Engineer: The target is acyl carrier protein from Micrococcales: MSVDTLSTTIRTALAEAGRLKADAREIPADADLYAAGLTSHATVNVVLELEDALDIEIPDELLVKSTFVSVGALHDALEPLVEQ

The starting antibody Fv, numbered sequentially along each chain, is: VH: EVQLVESGGGLVQPGGSLRLSCAASGFTFSDDSMNWVRQAPGKGLEWVGEIMDPINNYTTHYAESVKGRFTISRDDSKNSLYLQMNSLKTEDTAVYYCARVVILSGDGREEELRENPWGQGTTVTVSS VL: DIVMTQTPLSLSVTPGQPASISCKSSQSFGRRVRQRQLNWVLQKPGQSPQRLIYELSKRASGVPDRFSGSGSGTDFTLKISRVEAEDVGVYYCMQSIDPLTFGQGTKLEIK

A model of the two together, with the target as the first chain:
Amino acid sequence: MSVDTLSTTIRTALAEAGRLKADAREIPADADLYAAGLTSHATVNVVLELEDALDIEIPDELLVKSTFVSVGALHDALEPLVEQ
Amino acid sequence: EVQLVESGGGLVQPGGSLRLSCAASGFTFSDDSMNWVRQAPGKGLEWVGEIMDPINNYTTHYAESVKGRFTISRDDSKNSLYLQMNSLKTEDTAVYYCARVVILSGDGREEELRENPWGQGTTVTVSS
Amino acid sequence: DIVMTQTPLSLSVTPGQPASISCKSSQSFGRRVRQRQLNWVLQKPGQSPQRLIYELSKRASGVPDRFSGSGSGTDFTLKISRVEAEDVGVYYCMQSIDPLTFGQGTKLEIK
Repeated sequence: MSVDTLSTTIRTALAEAGRLKADAREIPADADLYAAGLTSHATVNVVLELEDALDIEIPDELLVKSTFVSVGALHDALEPLVEQ
Repeated sequence: EVQLVESGGGLVQPGGSLRLSCAASGFTFSDDSMNWVRQAPGKGLEWVGEIMDPINNYTTHYAESVKGRFTISRDDSKNSLYLQMNSLKTEDTAVYYCARVVILSGDGREEELRENPWGQGTTVTVSS
Repeated sequence: DIVMTQTPLSLSVTPGQPASISCKSSQSFGRRVRQRQLNWVLQKPGQSPQRLIYELSKRASGVPDRFSGSGSGTDFTLKISRVEAEDVGVYYCMQSIDPLTFGQGTKLEIK
């Protein structure tokens, strides 16, 4: 079905809810999402999209600004949660 | 220490104008949406409007009761929030508070988020 | 707009006894990240509002551990395990999802 499904899911959530200046599907994995336009309010909506898509609840200790600094950071934080 | 200090209130006649200020300190002002909240004598708390952070282009939203008469602005270089009130009515009589919205903490922001974000308010009285 | 409805609107409590204040929203908050936009504010007589609970259940600085917040969906609760005289005032629930809205307030008095 899909290879890279977590990365694709993250980029889709950012495209749908992140309100970024750049295309979330094309942004480099290490690019600063806040500099690209991610706000704290949009981050809440991105979390909602991610939790729905992955069928998880993101723990409180990960709901911090540093988790959402880049696609790569978000991938690293979420990967342990989706491996069951 | 998080502090919000409102000023500029006073007595004004119906149809008059006032400009309120809110000086902020102790947090990263530019990261947050800022709000005005008021409390009429003997009444509960009522939202007046908001101005978003610079990444959201300082977008503003207003309660219907003040739309078209009130304008919110901010100056992030001075950590200041403003409320321009025009065409004032007697029902605008209230204590006015500025308030920030807490969405997510960042690394190192937890201490400022635990502090009280409310100031003492500034009183606006609109009467003949 | 999300309407917040508090019950009771007035509460008279004997010192040392527990108290509970309910706040119900017109829309489900759904997941925990939105539930964390639920706050409680206390306004003591003659004072400005002060933060009591933020992010659903976290106590603000200086708030004793006898205060606790909880809830999910549309139903949120502030509990005081043992009411003290200093707790008198009006308690508001507040949501910060969009736009910022408040419950009507619950006046707590000592019996």

Analyst: All structures and binding effects here are predictions from evaluating computer-built interfaces, not measurements.

Engineer: What does light-chain R32→K in CDR-L1 do?

Analyst: The ranking is essentially unchanged. The mutation keeps the positive charge, but neither version can be placed reliably on the target, so there are no contacts to compare. The starting design remains our template.

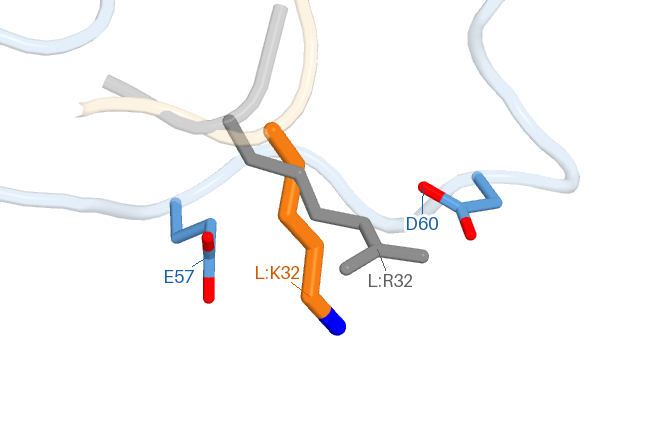
Light-chain R32→K, with the old side chain in gray, the new one in orange, and target E57 and D60 in blue. Throughout, dashed lines are the polar contacts of just the one model drawn; a bond that most other predictions lack is treated as absent in the text.

Engineer: And heavy-chain L104→Y in CDR-H3?

Analyst: The calculation has no real preference. The binding mode is as uncertain with the aromatic ring as with leucine, and L104 stays.

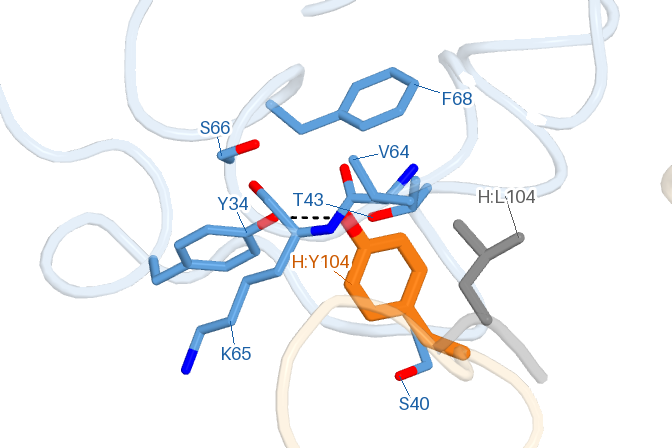
Heavy-chain L104→Y among target residues including Y34, T43, V64 and F68.

Engineer: What about heavy-chain I55→A in CDR-H2?

Analyst: It ranks about level with the template. Trimming this hydrophobic side chain leaves the docking unresolved, so I55 is retained.

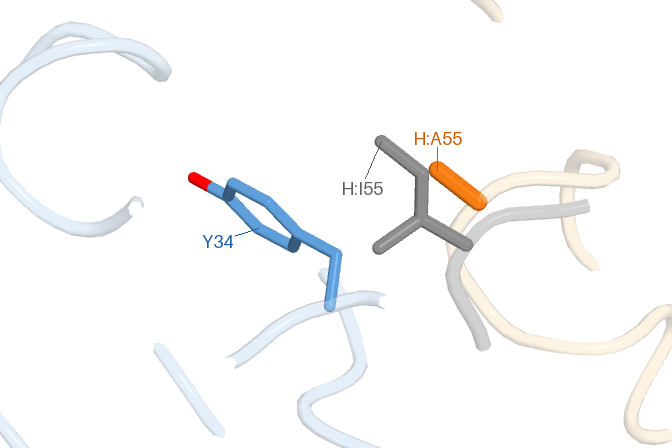
Heavy-chain I55→A with target Y34, the old binder superimposed on the new pose.

Engineer: How does heavy-chain L104→M fare?

Analyst: No appreciable change is predicted. Methionine is a more flexible hydrophobic residue, but the variant still has no dependable position on the target and is set aside.

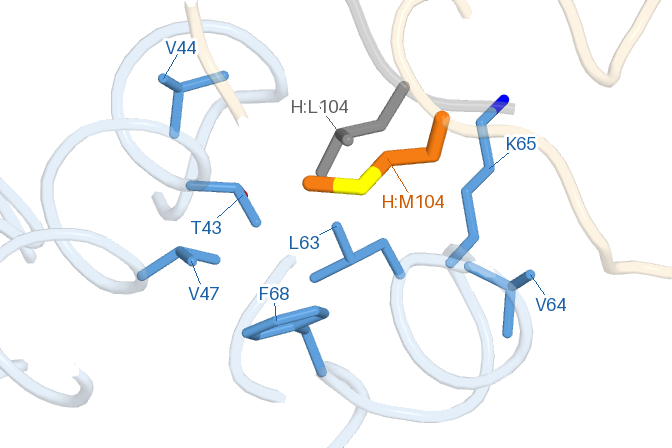
Heavy-chain L104→M with target residues including T43, V44, L63 and V64.

Engineer: What happens with heavy-chain G106→K in CDR-H3?

Analyst: The modelled interface improves greatly, and this variant becomes the template. The antibody now has a defined placement, yet K106 makes no consistent contact with the target, so its contacts don't explain the gain. Replacing glycine may restrict the loop's shape, or the added positive charge may suit this acidic target.

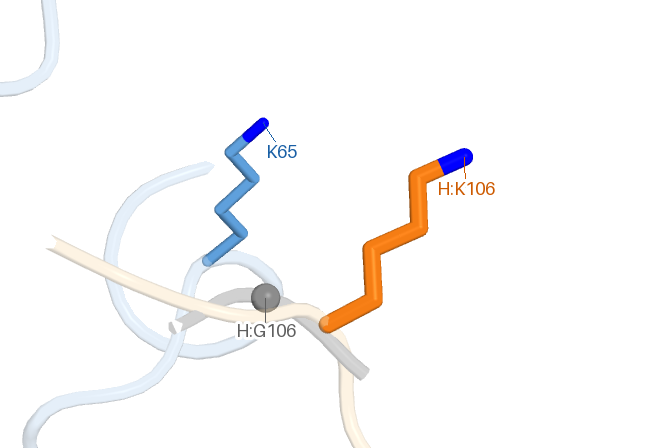
Heavy-chain G106→K, shown with target K65.

Engineer: And its neighbor, heavy-chain S105→F?

Analyst: It ranks about the same, so serine stays. S105 makes a backbone-to-backbone hydrogen bond with target K65, whereas phenylalanine lies against target T43, L63, V64, K65 and F68. Heavy-chain D31 trades its backbone hydrogen bond to target K65 for a salt bridge, heavy-chain L104 reaches target V44, and heavy-chain K106 pairs with target D60. The added contacts bring no net predicted benefit.

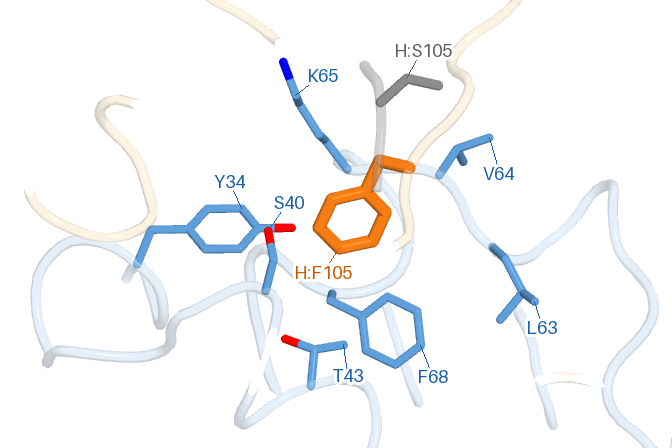
Heavy-chain S105→F with target residues including T43, L63, V64, K65 and F68.

Engineer: What is the effect of heavy-chain D31→Y in CDR-H1?

Analyst: It is predicted to destabilize the complex severely and is dropped. D31 has that backbone hydrogen bond to target K65, while the tyrosine variant cannot be placed reliably. A small acidic residue plausibly suits the lysine's surroundings better than a bulky ring.

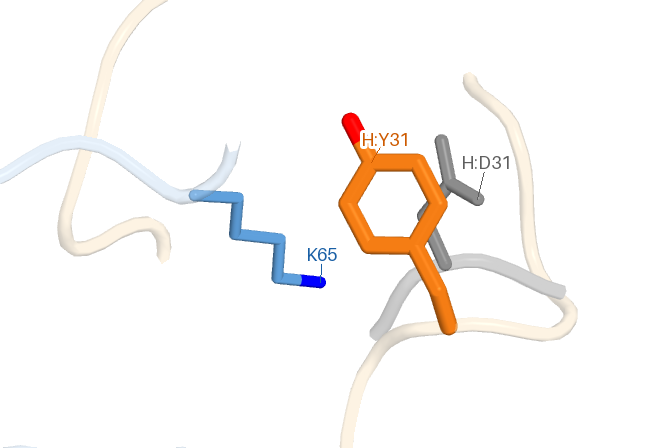
Heavy-chain D31→Y with target K65, the variant superimposed on the template's pose.

Engineer: How about heavy-chain S105→W?

Analyst: The calculation disfavors it, and S105 is kept. In place of serine's backbone hydrogen bond, tryptophan touches target Y34, S40, T43, V64, K65 and F68. Meanwhile heavy-chain M52 loses target T39, and light-chain V33 loses target V44. Accommodating the large ring may shift the rest of the antibody.

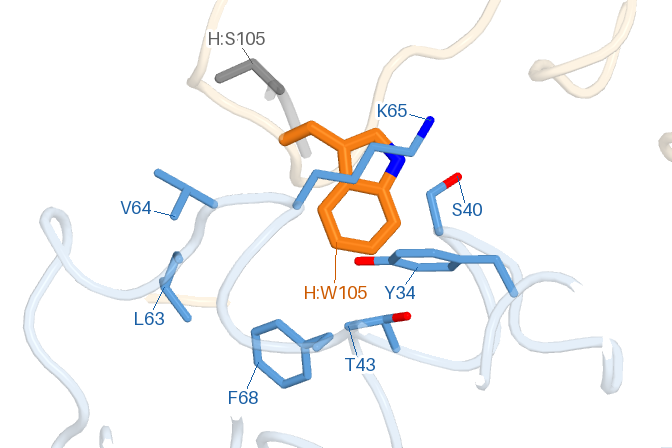
Heavy-chain S105→W with target residues including Y34, S40, T43, K65 and F68.

Engineer: What does heavy-chain N56→D in CDR-H2 give?

Analyst: This variant is expected to be a stronger binder and becomes the template. Asparagine simply rests against target T39. Aspartate keeps that contact and hydrogen-bonds to both the backbone and side chain of target S40. A carboxylate is a good acceptor for backbone NH and hydroxyl groups, which probably outweighs the costs: heavy-chain D31 loses its bond to target K65, heavy-chain M52 leaves target T39, and light-chain E55 approaches the similarly charged target D60.

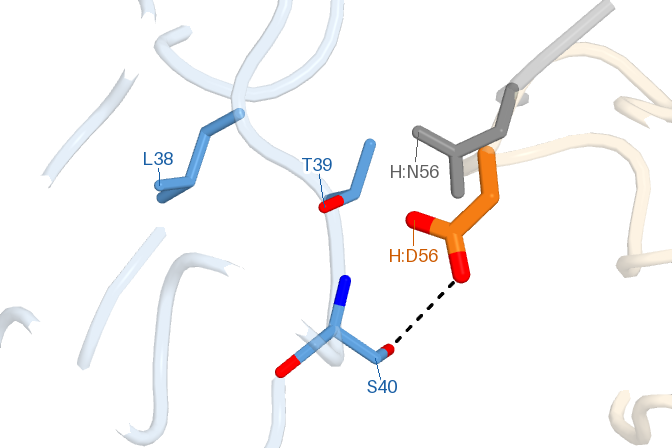
Heavy-chain N56→D with target L38, T39 and S40, the old binder superimposed on the new pose.

Engineer: And light-chain R34→W in CDR-L1?

Analyst: It ranks far worse, so R34 stays. Both side chains contact target V44 and L48, and tryptophan adds a hydrogen bond to target N45, while light-chain V33 loses target L63. That hardly explains so large a drop, though the lost positive charge or the ring's bulk could contribute.

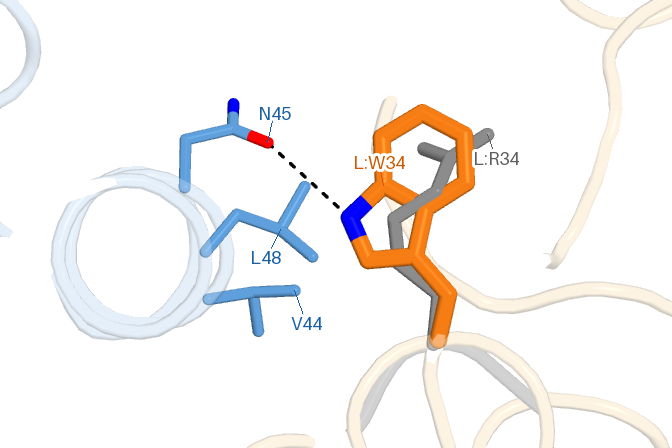
Light-chain R34→W with target V44, N45 and L48.

Engineer: What about light-chain R36→M in the same loop?

Analyst: The modelled interface deteriorates sharply, and the template stands. Arginine lies against target D60 and L63 and forms a salt bridge with D60. Methionine touches both but cannot pair with the charge, which is the likely problem. Heavy-chain E50 also loses its hydrogen bond to target H41, and heavy-chain L104 its contact with target V64.

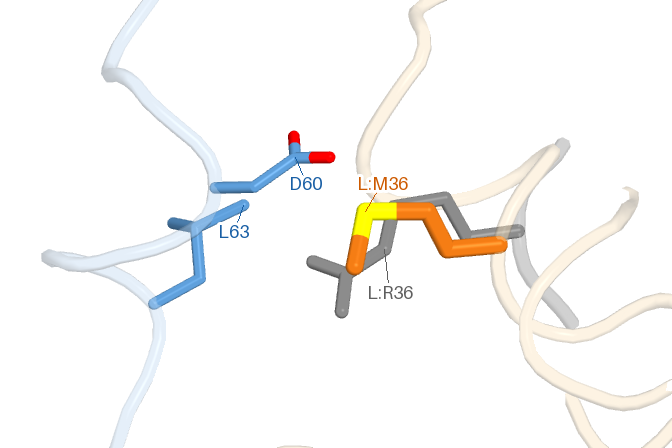
Light-chain R36→M with target D60 and L63.

Engineer: How does heavy-chain L104→Y behave on the current template?

Analyst: Here it is expected to give a much weaker binder, so leucine is retained. L104 nestles against target T43, L63, V64 and K65, and with tyrosine the docking becomes uncertain. The larger, more polar side chain may not fit this patch. Its earlier neutral result probably reflects a template with no defined interface to lose.

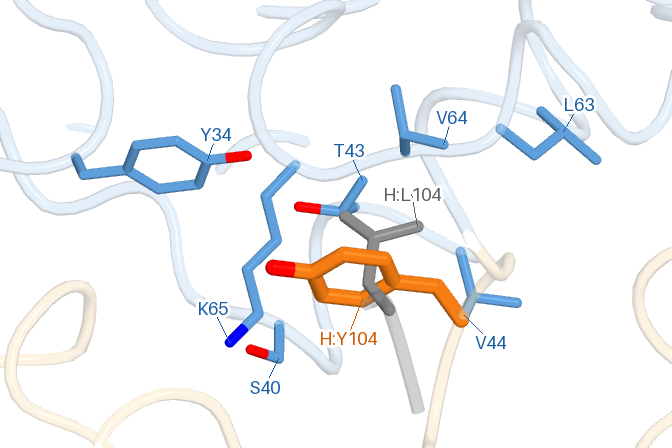
Heavy-chain L104→Y with target residues including T43, L63, V64 and K65.

Engineer: What comes of light-chain R31→H in CDR-L1?

Analyst: It is strongly disfavored by the calculation and is not kept. R31 lies along target L48 and E51, forms salt bridges with target E51 and D52, and hydrogen-bonds to the backbone of target I56. Histidine is shorter and mostly neutral, so it presumably cannot sustain this network, and the variant has no trustworthy binding mode.

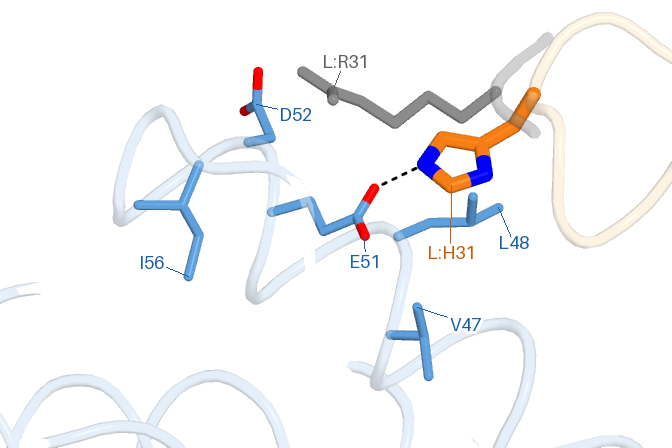
Light-chain R31→H with target V47, L48, E51, D52 and I56.

Engineer: And light-chain R36→K?

Analyst: The predicted stability is about the same, and R36 remains. Lysine gives up the contact with target L63 but preserves the salt bridge to target D60, and light-chain E55 is no longer close to that aspartate. Taken with the methionine variant, this suggests that charge matters more here than hydrophobic contact.

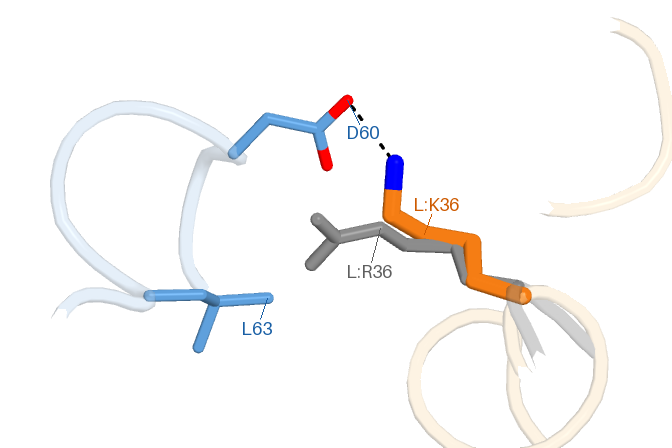
Light-chain R36→K with target D60 and L63.

Engineer: What does light-chain R31→S do?

Analyst: It is predicted to destabilize the complex greatly, so arginine stays. Serine still touches target L48 but loses the bonds to target E51, D52 and I56. Light-chain V33 also separates from target V44 and L48, and heavy-chain D107 from target S66. New contacts form between light-chain R34 and target N45, light-chain Q37 and target V44, and light-chain D98 and target R19, but they do not compensate. Both replacements of R31 point to a need for a long, positive side chain.

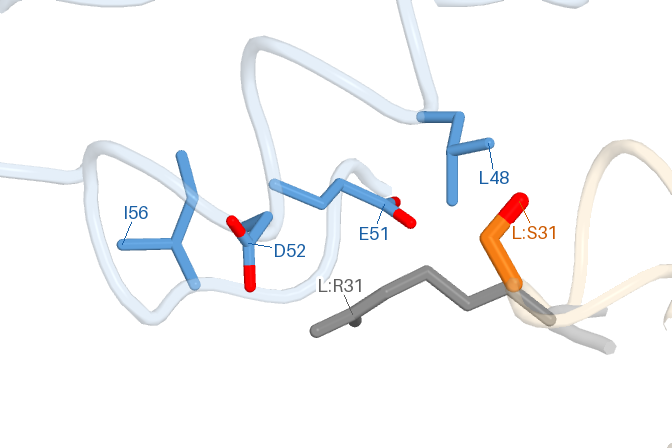
Light-chain R31→S with target L48, E51, D52 and I56.

Engineer: How about light-chain D98→L in CDR-L3?

Analyst: The calculation favors it, and it joins the template. Both residues sit against target H41, so the contacts alone don't account for the gain. Leucine may cover the histidine ring without the cost of partly burying a charge.

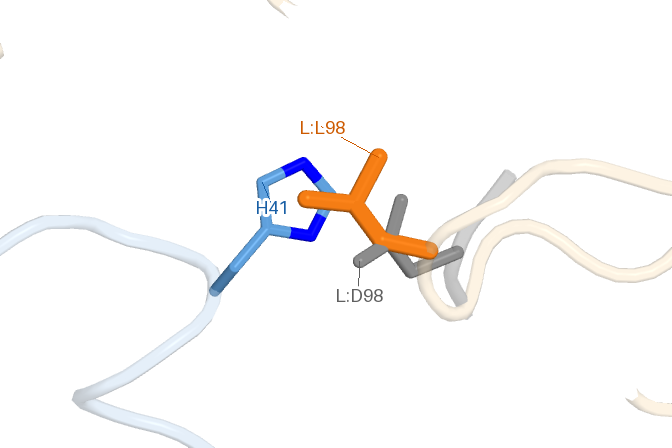
Light-chain D98→L with target H41.

Engineer: What does heavy-chain S105→F do on this template?

Analyst: It now ranks worse, and serine is kept. Phenylalanine again exchanges the backbone hydrogen bond for contacts with target T43, L63, V64, K65 and F68. Heavy-chain D107 gains a bond to the backbone of target K65, and light-chain R32 a salt bridge to target E57. However, heavy-chain D56 loses the salt bridge it makes with target K65 in this template, and heavy-chain L104 leaves target S40 and V64 while picking up V44. The ring may compete with L104 for the same surface.

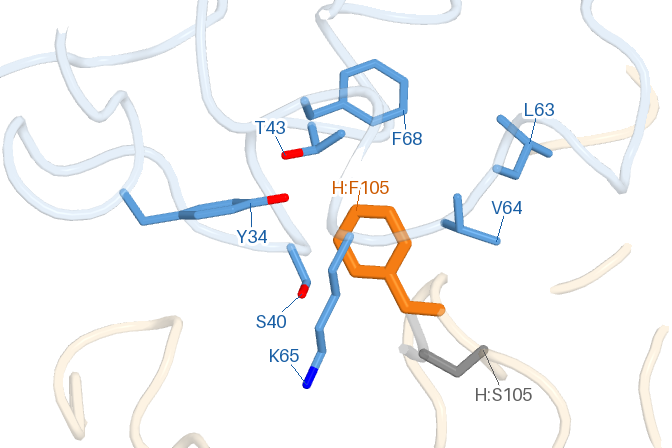
Heavy-chain S105→F with target residues including S40, T43, V64, K65 and F68.

Engineer: Which design is best overall?

Analyst: The one carrying heavy-chain N56→D/G106→K and light-chain D98→L. It ranks far better than the start, and its interface is predicted with confidence. Its sequence is: VH: EVQLVESGGGLVQPGGSLRLSCAASGFTFSDDSMNWVRQAPGKGLEWVGEIMDPIDNYTTHYAESVKGRFTISRDDSKNSLYLQMNSLKTEDTAVYYCARVVILSKDGREEELRENPWGQGTTVTVSS VL: DIVMTQTPLSLSVTPGQPASISCKSSQSFGRRVRQRQLNWVLQKPGQSPQRLIYELSKRASGVPDRFSGSGSGTDFTLKISRVEAEDVGVYYCMQSILPLTFGQGTKLEIK

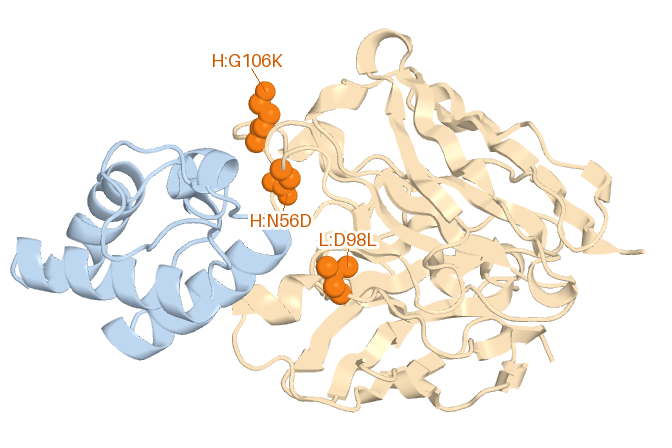
The whole final complex, with the target in pale blue, the binder in pale orange, and side chains that differ from the start as orange spheres.

Engineer: So what does this target want from a binder?

Analyst: The predictions favor positive side chains in CDR-L1 facing the target's acidic residues: arginine at light-chain 31 for E51 and D52, and arginine or lysine at light-chain 36 for D60. Between them, light-chain V33 covers the hydrophobic target residues V44, V47, L48 and L63, and arginine is preferred to tryptophan at light-chain 34.

In the heavy chain, they favor aspartate at 56 for target S40 and K65, leucine at 104 for the patch around target T43, L63 and V64, and a small serine at 105, whose backbone bonds to target K65. Lysine is much preferred to glycine at heavy-chain 106, apparently for an indirect reason. Target H41 takes a hydrogen bond from heavy-chain E50, and beside it leucine is favored over aspartate at light-chain 98.

The predictions argue against removing those CDR-L1 charges, and against placing bulky aromatics at heavy-chain 31, 104 or 105. Even where such a ring touches more of the target, it is not predicted to strengthen binding.